Biochemist: Which surface of the target does this minibinder cover? The target is a haloacid dehalogenase superfamily enzyme, subfamily IA, from Synergistales.

Target: MEIDAILFDFDMTLVDTSHAIAYAMNRFAEMMGLRKVSYEEVLATIGIPMDKSLSLLWKDAKPEWLEIYSQKCRPLEYERMKLFPGVSETLKALRDRGLKLGITSNRRSAKKAVTHLGLDGYFDVILGLEDVNTPKPDPKIILKAIRILGVDKDRVVYVGDTVIDMQTAKNAEVCGIGVTTGLYDEKSLIEAGASLVLPGVSRILDLCIPGKVMEKCLKK

Starting binder: MKSLTKKEFKELLEEFEKDLKENPGAIVLAIMANYTPQEGADLVTFFYLKSIDPNYTVEQFMKFLK

Modelled complex:
């Protein structure tokens, strides 16, 4: 089976957002008179919706905090986000091979973050939490991206760094590829349903030999 | 700090489930002092799944990780 499309998670898959989010969250804490949070606490929350992250990090989080974070703190992330090495080159190479590319993320306004990095031209679809209202591991964001792309679900792979991503791919019945650029190791990603695991997105080109990605997915 | 066995982690989640009502934020605050980063992320993931389905169980989560 050949692959017609690749869908990617954004945070810690394409882009190292960990330091950017840690900075922005501590500016939020300062503004709101809250305890400072460690890099490790923040990193553990990346991949879930921001309102849930705020509730996990701080006692008695309030609904209005999401809007305050979005208006005052989220823009501070944009200046500090960094692509993982080789990502731009990899996206270009995948497009040159005729693949359709998409982003599906539990981040609200994912398109703004992608556009800030100058990456929007690589993607045929960019979906964030606002596009489905049902966060991962619900498969709806993947299935919506597939419908927009007009591709066969059996010819799609989903790439992410978390066990939530692997479960989302499993729930969508698409091949899940794990990357170890976030907190999870290869063993944990495989146990969560990844068909294979790579050290980073740039290594996906090693799989672009005809039939190789499909062979790994079929063995699941 | 040494990682927990799967059994020890399951027992941690069972204690966490008892404590959610009283001290949800306190459990998140403890992640850094007591667990590996991955164990912290798993605890966060359990809390997240519980927050979108209050009937979500530790047994379901242990299967989710497999």
């Amino acid at each position: 089976m050949e692959i017609d499309a690749i869908l990617f998670d954004f945070d810690m898959t394409l882009v190292d957002t960990s330091h950017a989010i840690a900075y922005a969250m501590n500016r939020f804490a300062e503004m709101m008179g809250l305890r400072k949070v460690s890099y490790e606490e923040v990193l553990a929350t990346i991949g879930i919706p921001m309102d849930k992250s705020l509730s996990l990090l701080w006692k008695d989080a309030k609904p209005e905090w999401l809007e305050i974070y979005s208006q005052k703190c989220r823009p501070l992330e944009y200046e500090r986000m960094k692509l993982f090495p080789g990502v731009s080159e990899t996206l270009k190479a995948l497009r040159d091979r005729g693949l359709k590319l998409g982003i599906t993320s539990n981040r609200r306004s994912a398109k703004k973050a992608v556009t800030h990095l100058g990456l929007d031209g690589y993607f045929d679809v960019i979906l964030g939490l606002e596009d489905v209202n049902t966060p991962k591991p619900d498969p709806k964001i993947i299935l919506k991206a597939i419908r927009i792309l007009g591709v066969d679900k059996d010819r799609v792979v989903y790439v992410g760094d978390t066990v939530i991503d692997m479960q989302t791919a499993k729930n969508a019945e698409v091949c899940g590829i794990g990357v170890t650029t976030g907190l999870y190791d290869e063993k944990s990603l495989i146990e969560a349903g990844a068909s294979l695991v790579l050290p980073g997105v740039s290594r996906i080109l090693d799989l672009c030999i005809p039939g190789k990605v499909m062979e790994k997915c079929l063995k699941k | 700090m040494k990682s927990l066995t799967k059994k020890e982690f399951k027992e941690l989640l069972e204690e966490f489930e008892k404590d959610l009502k009283e001290n949800p934020g306190a459990i998140v605050l403890a992640i850094m002092a007591n667990y590996t980063p991955q164990e912290g992320a798993d605890l966060v993931t359990f809390f997240y799944l519980k927050s979108i389905d209050p009937n979500y169980t530790v047994e379901q989560f242990m299967k989710f990780l497999k």

Structural biologist: It covers helices and loops, from the target's Ala44 and Leu56 across to Ile164 and Tyr184, mainly using its own third helix. Every structure and outcome here is computed, with no measured affinity behind it.

Biochemist: What do V28S and I31L do in binder helix 2?

Structural biologist: Computed binding goes up, and this design becomes the parent. Like the valine, Ser28 only grazes the target's Glu41, Leu56 and Leu57, and it also brushes Arg35. Neither side chain at 31 makes a lasting contact, so the gain has no clear explanation.

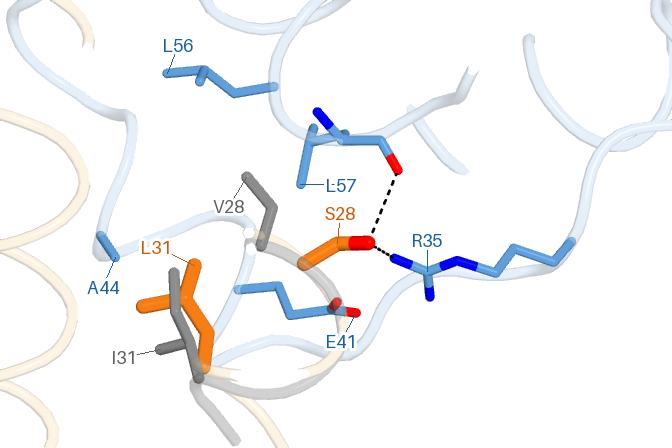
V28S and I31L near target Arg35, Glu41, Leu56 and Leu57, with old side chains gray, new ones orange and target residues blue. The close-ups each come from a single predicted structure, whose polar contacts are dashed; a bond that most other predictions lack is treated as absent in the text.

Biochemist: What about I27L with T45Q?

Structural biologist: The pair is predicted to impair binding and is dropped. In helix 2, Leu27 loosens the contact with target Leu56. In helix 3, Gln45 lies against target Ile164 and Tyr184 but lacks threonine's hydrogen bond to that tyrosine. Either loss could matter.

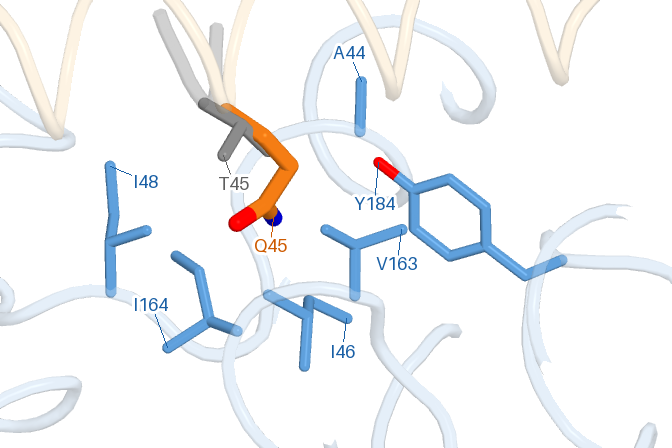
T45Q beside target Ile164 and Tyr184.

Biochemist: And F64V, in helix 4?

Structural biologist: Computed binding is about the same, so the parent stays. The smaller valine still meets target Gln167 but gives up Val163, suggesting that the aromatic ring is dispensable.

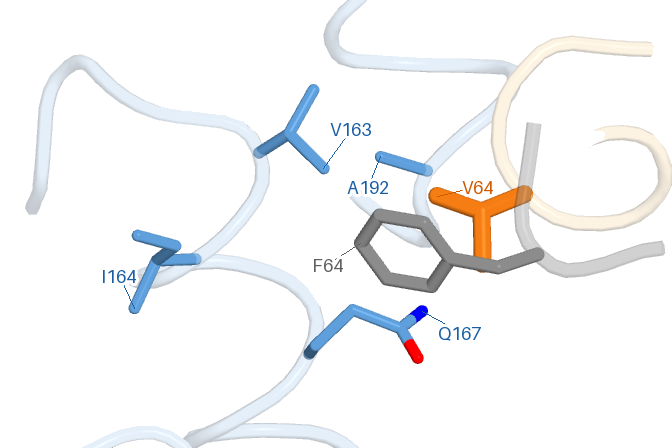
F64V near target Val163 and Gln167.

Biochemist: How do Q38L and V44E fare in helix 3?

Structural biologist: The predicted effect is strongly negative, and the design, which cannot be placed reliably on the target, is discarded. The parent's Val44 nestles against target Ala44, Thr45 and Leu56, where burying a charge is probably costly. Leucine also cannot reproduce the hydrogen bonds from binder Gln38 to target Ser188 and the Asp185 backbone.

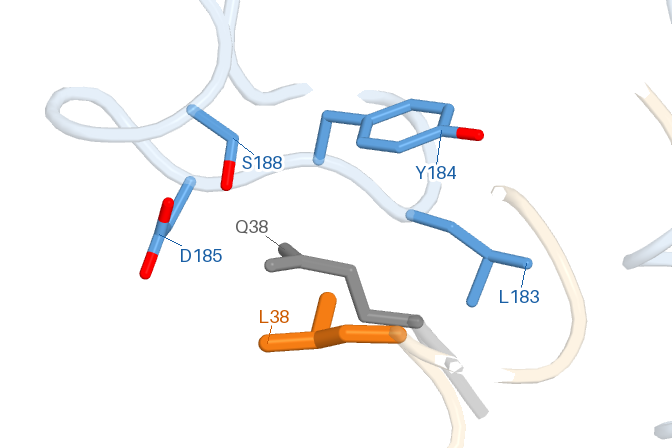
Q38L laid onto the parent's pose, near target Tyr184, Asp185 and Ser188.

Biochemist: What if Q38L comes with D42M instead?

Structural biologist: Predicted binding holds level, and the parent stands. Leu38 still rests on target Tyr184, while Met42 only skims it, and the hydrogen bonds from both positions vanish. That tolerance points to V44E as the likely problem in the previous design.

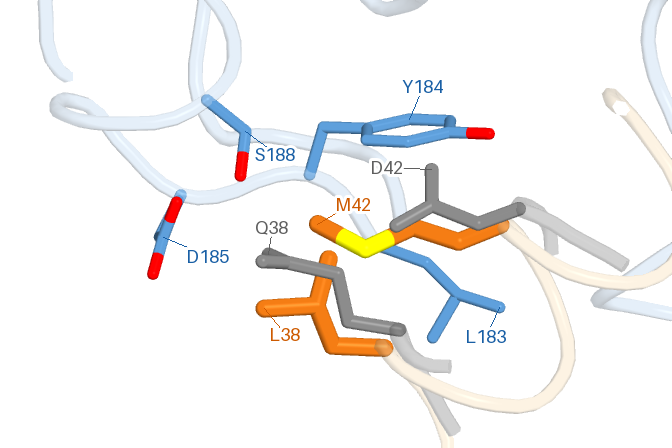
Q38L and D42M near target Tyr184 and Ser188.

Biochemist: What happens with I27Y and T45I?

Structural biologist: Expected affinity hardly moves, so neither is kept. Tyr27 maintains contact with target Leu56. Ile45 loses the hydrogen bond to target Tyr184 but fits against that residue, Val163 and Ile164, so nonpolar packing may compensate.

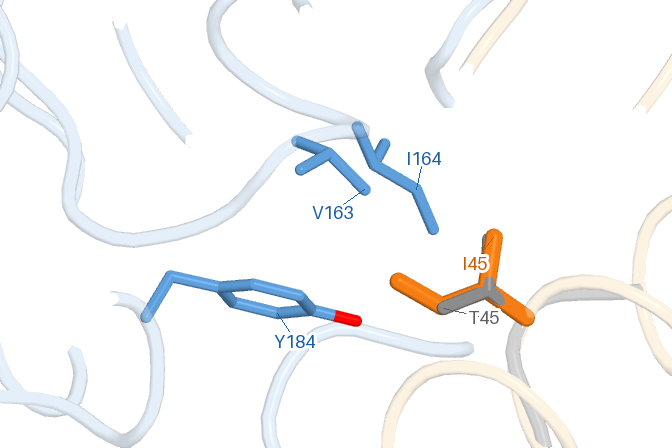
T45I among target Val163, Ile164 and Tyr184.

Biochemist: And Q38R with L49V, both in helix 3?

Structural biologist: This design is predicted to bind worse and is set aside. Arg38 forms a salt bridge with target Asp185 in place of the backbone hydrogen bond. However, the shorter Val49 scarcely reaches target Pro137, and binder Ser51 leaves target Lys52. The lost packing may outweigh both the bridge and a new contact between binder Leu29 and target Leu57.

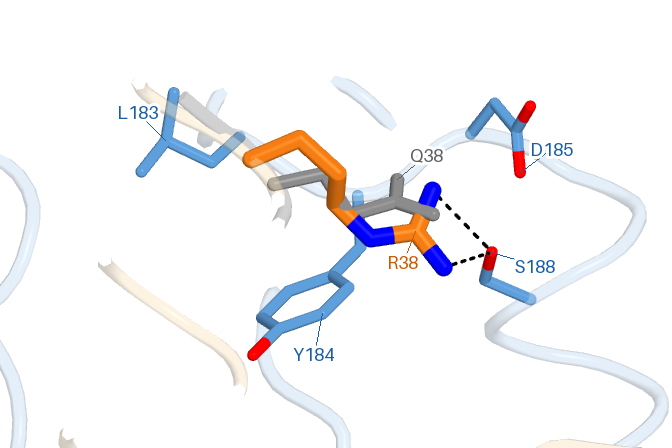
Q38R beside target Tyr184, Asp185 and Ser188.

Biochemist: What does I27Y do alone?

Structural biologist: The predicted effect is neutral, leaving the parent in place. Isoleucine's packing against target Leu56 gives way to glancing contacts with Ser55, Leu56 and Lys59. Binder Asp42 also loses its hydrogen bond to target Tyr184, apparently at little cost.

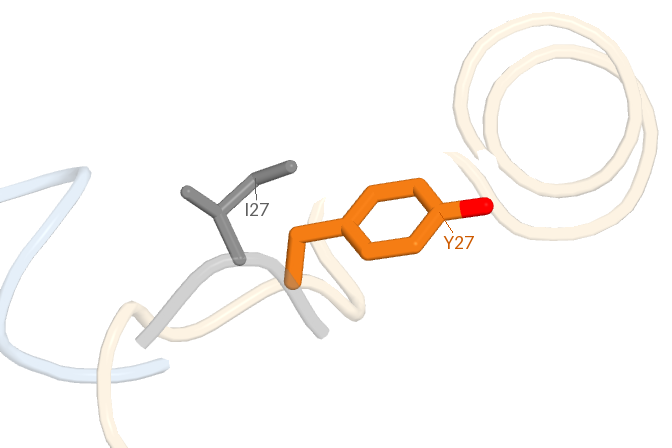
I27Y, with the parent laid onto the new pose.

Biochemist: And M32H, in helix 2?

Structural biologist: Computed binding is essentially unchanged, and methionine stays. It leans on target Glu41, whereas histidine finds no consistent partner, so that contact seems to contribute little.

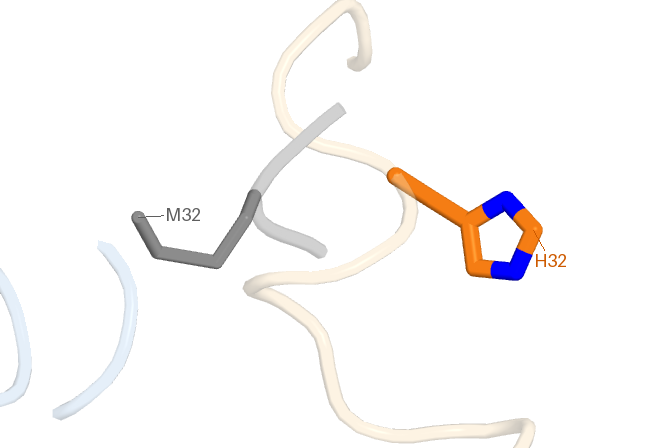
M32H, with the parent overlaid on the new pose.

Biochemist: How about S28A with D42E?

Structural biologist: The design is predicted to bind about as well as the parent, which is retained. Ala28 settles against target Leu57, and Glu42 trades the hydrogen bond to target Tyr184 for packing. Binder Lys66 also meets target Glu191, without a net benefit.

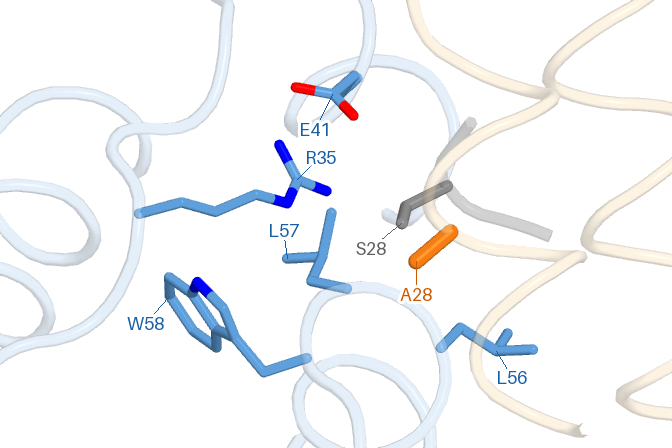
S28A near target Arg35, Leu56 and Leu57.

Biochemist: And S28A with M32I?

Structural biologist: No real shift in affinity is expected, and neither carries forward. This time Ala28 has no stable contact, while Ile32 leaves target Glu41 and just brushes Ala44. Binder Leu29 picks up target Leu57, so helix 2 seems able to exchange contacts cheaply.

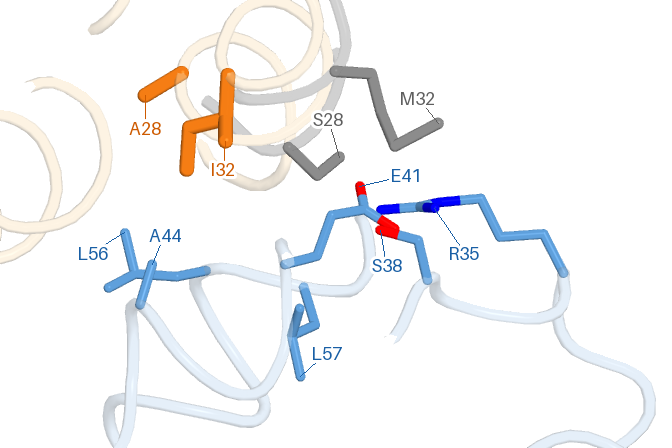
M32I and S28A near target Glu41, Ala44 and Leu57.

Biochemist: What comes of V44P with F64D?

Structural biologist: They are expected to reduce affinity sharply and are rejected. No trustworthy pose emerges, so the reasons are inferred. Proline may distort helix 3 where valine fits against the target, and aspartate puts a charge where phenylalanine meets target Val163. Their effects cannot be separated.

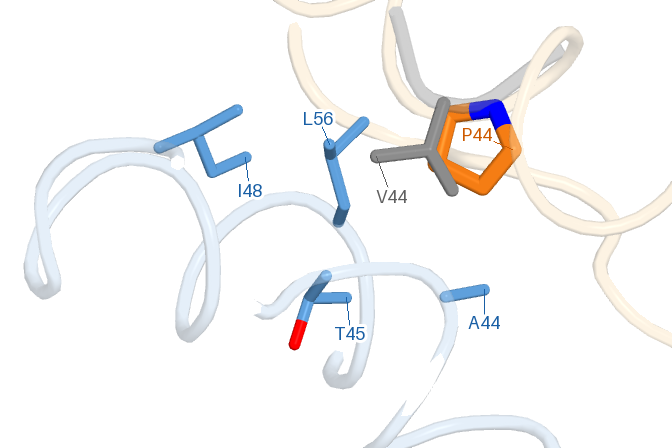
V44P laid onto the parent's pose, near target Ala44, Thr45 and Leu56.

Biochemist: What about S28T with F47L?

Structural biologist: Computed binding stays level, so the parent remains. Thr28 only grazes target Leu56, and Leu47 in helix 3 rests against that residue as phenylalanine does. Binder Leu29 gains target Leu57, while binder Asp42 loses its hydrogen bond.

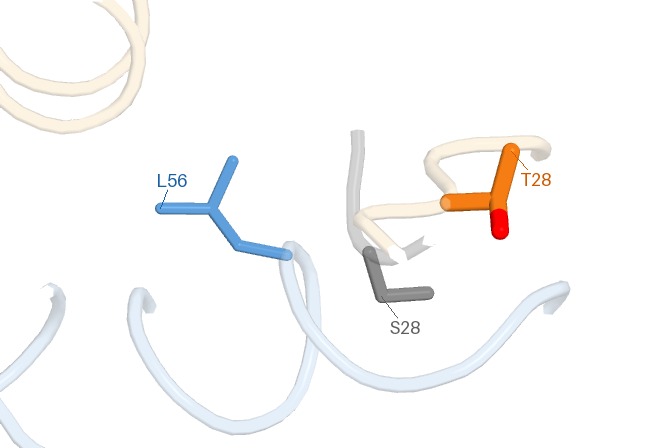
S28T near target Leu56, with the parent laid onto the new pose.

Biochemist: And G40K with F64L?

Structural biologist: The predicted effect is positive, making this the new parent. In helix 3, Gly40 hardly reaches target Ala44, whereas the long, positive Lys40 forms a salt bridge with target Glu40. Leu64 keeps target Gln167 and exchanges Val163 for Ala192, and binder Met32 moves from target Glu41 to Arg35. Either change could supply the gain.

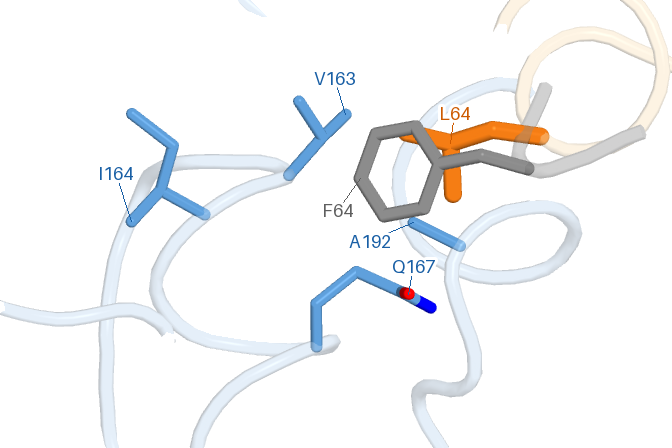
F64L near target Val163, Gln167 and Ala192.

Biochemist: What does T45E do on that parent?

Structural biologist: Computed binding goes down steeply, so threonine stays. Glu45 lies against target Ile164 and Tyr184 without the hydrogen bond, probably paying to shed water in largely nonpolar surroundings. The binder also loses its Lys40 salt bridge and the hydrogen bonds that Ser28 makes in this parent to target Arg35 and the Leu57 backbone.

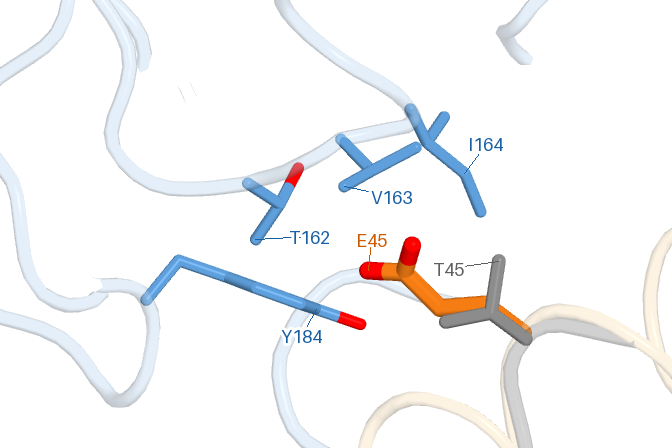
T45E beside target Val163, Ile164 and Tyr184.

Biochemist: And F16I, in helix 1?

Structural biologist: It is predicted to improve binding and is kept. Neither side chain has a persistent target contact, although binder Leu64 now reaches target Val163. A shift in the binder's internal packing is possible, but the contacts do not establish why it helps.

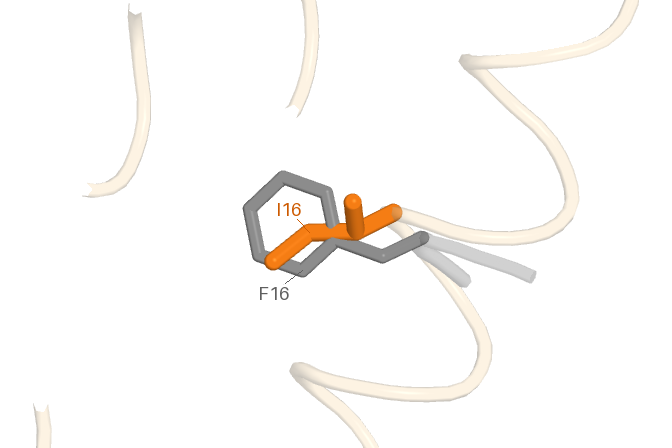
F16I in the binder, with no target residue close enough to show.

Biochemist: Which design is best overall?

Structural biologist: That one, carrying F16I, V28S, I31L, G40K and F64L. It has a confidently modelled interface and is predicted to bind far better than the start.

Final binder: MKSLTKKEFKELLEEIEKDLKENPGAISLALMANYTPQEKADLVTFFYLKSIDPNYTVEQFMKLLK

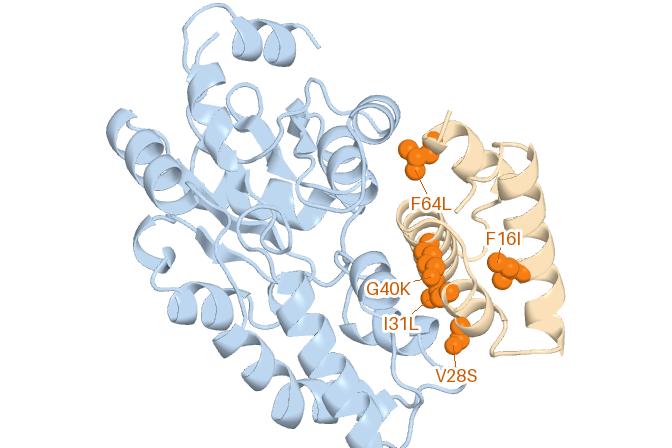
The final complex, with the target pale blue, the binder pale orange and side chains that differ from the start as orange spheres.

Biochemist: So what does this target want from a binder?

Structural biologist: The predictions favor a mostly uncharged face on helix 3. The binder's small Ala41 sits against target Leu183 and Tyr184, and its nonpolar Val44 against target Ala44 and Leu56. Binder position 45 suits threonine and appears to tolerate isoleucine, both neutral and branched near the backbone. Binder Tyr48, never varied, spans target Ile48, Pro49, Lys52 and Ile164, while Leu49 on the same helix has the length to reach target Pro137.

Around that core, they favor binder Ser28 with Leu31, Ile16 away from the interface, and Lys40 with a hydrophobic Leu64, though the Lys40 salt bridge does not persist in the final model. Binder positions 27, 32 and 42 are more forgiving. The clearest thing to avoid is glutamate at binder position 45. Paired changes also argue against glutamate or proline at 44 and, less certainly, glutamine at 45, a shorter side chain at 49 or aspartate at 64.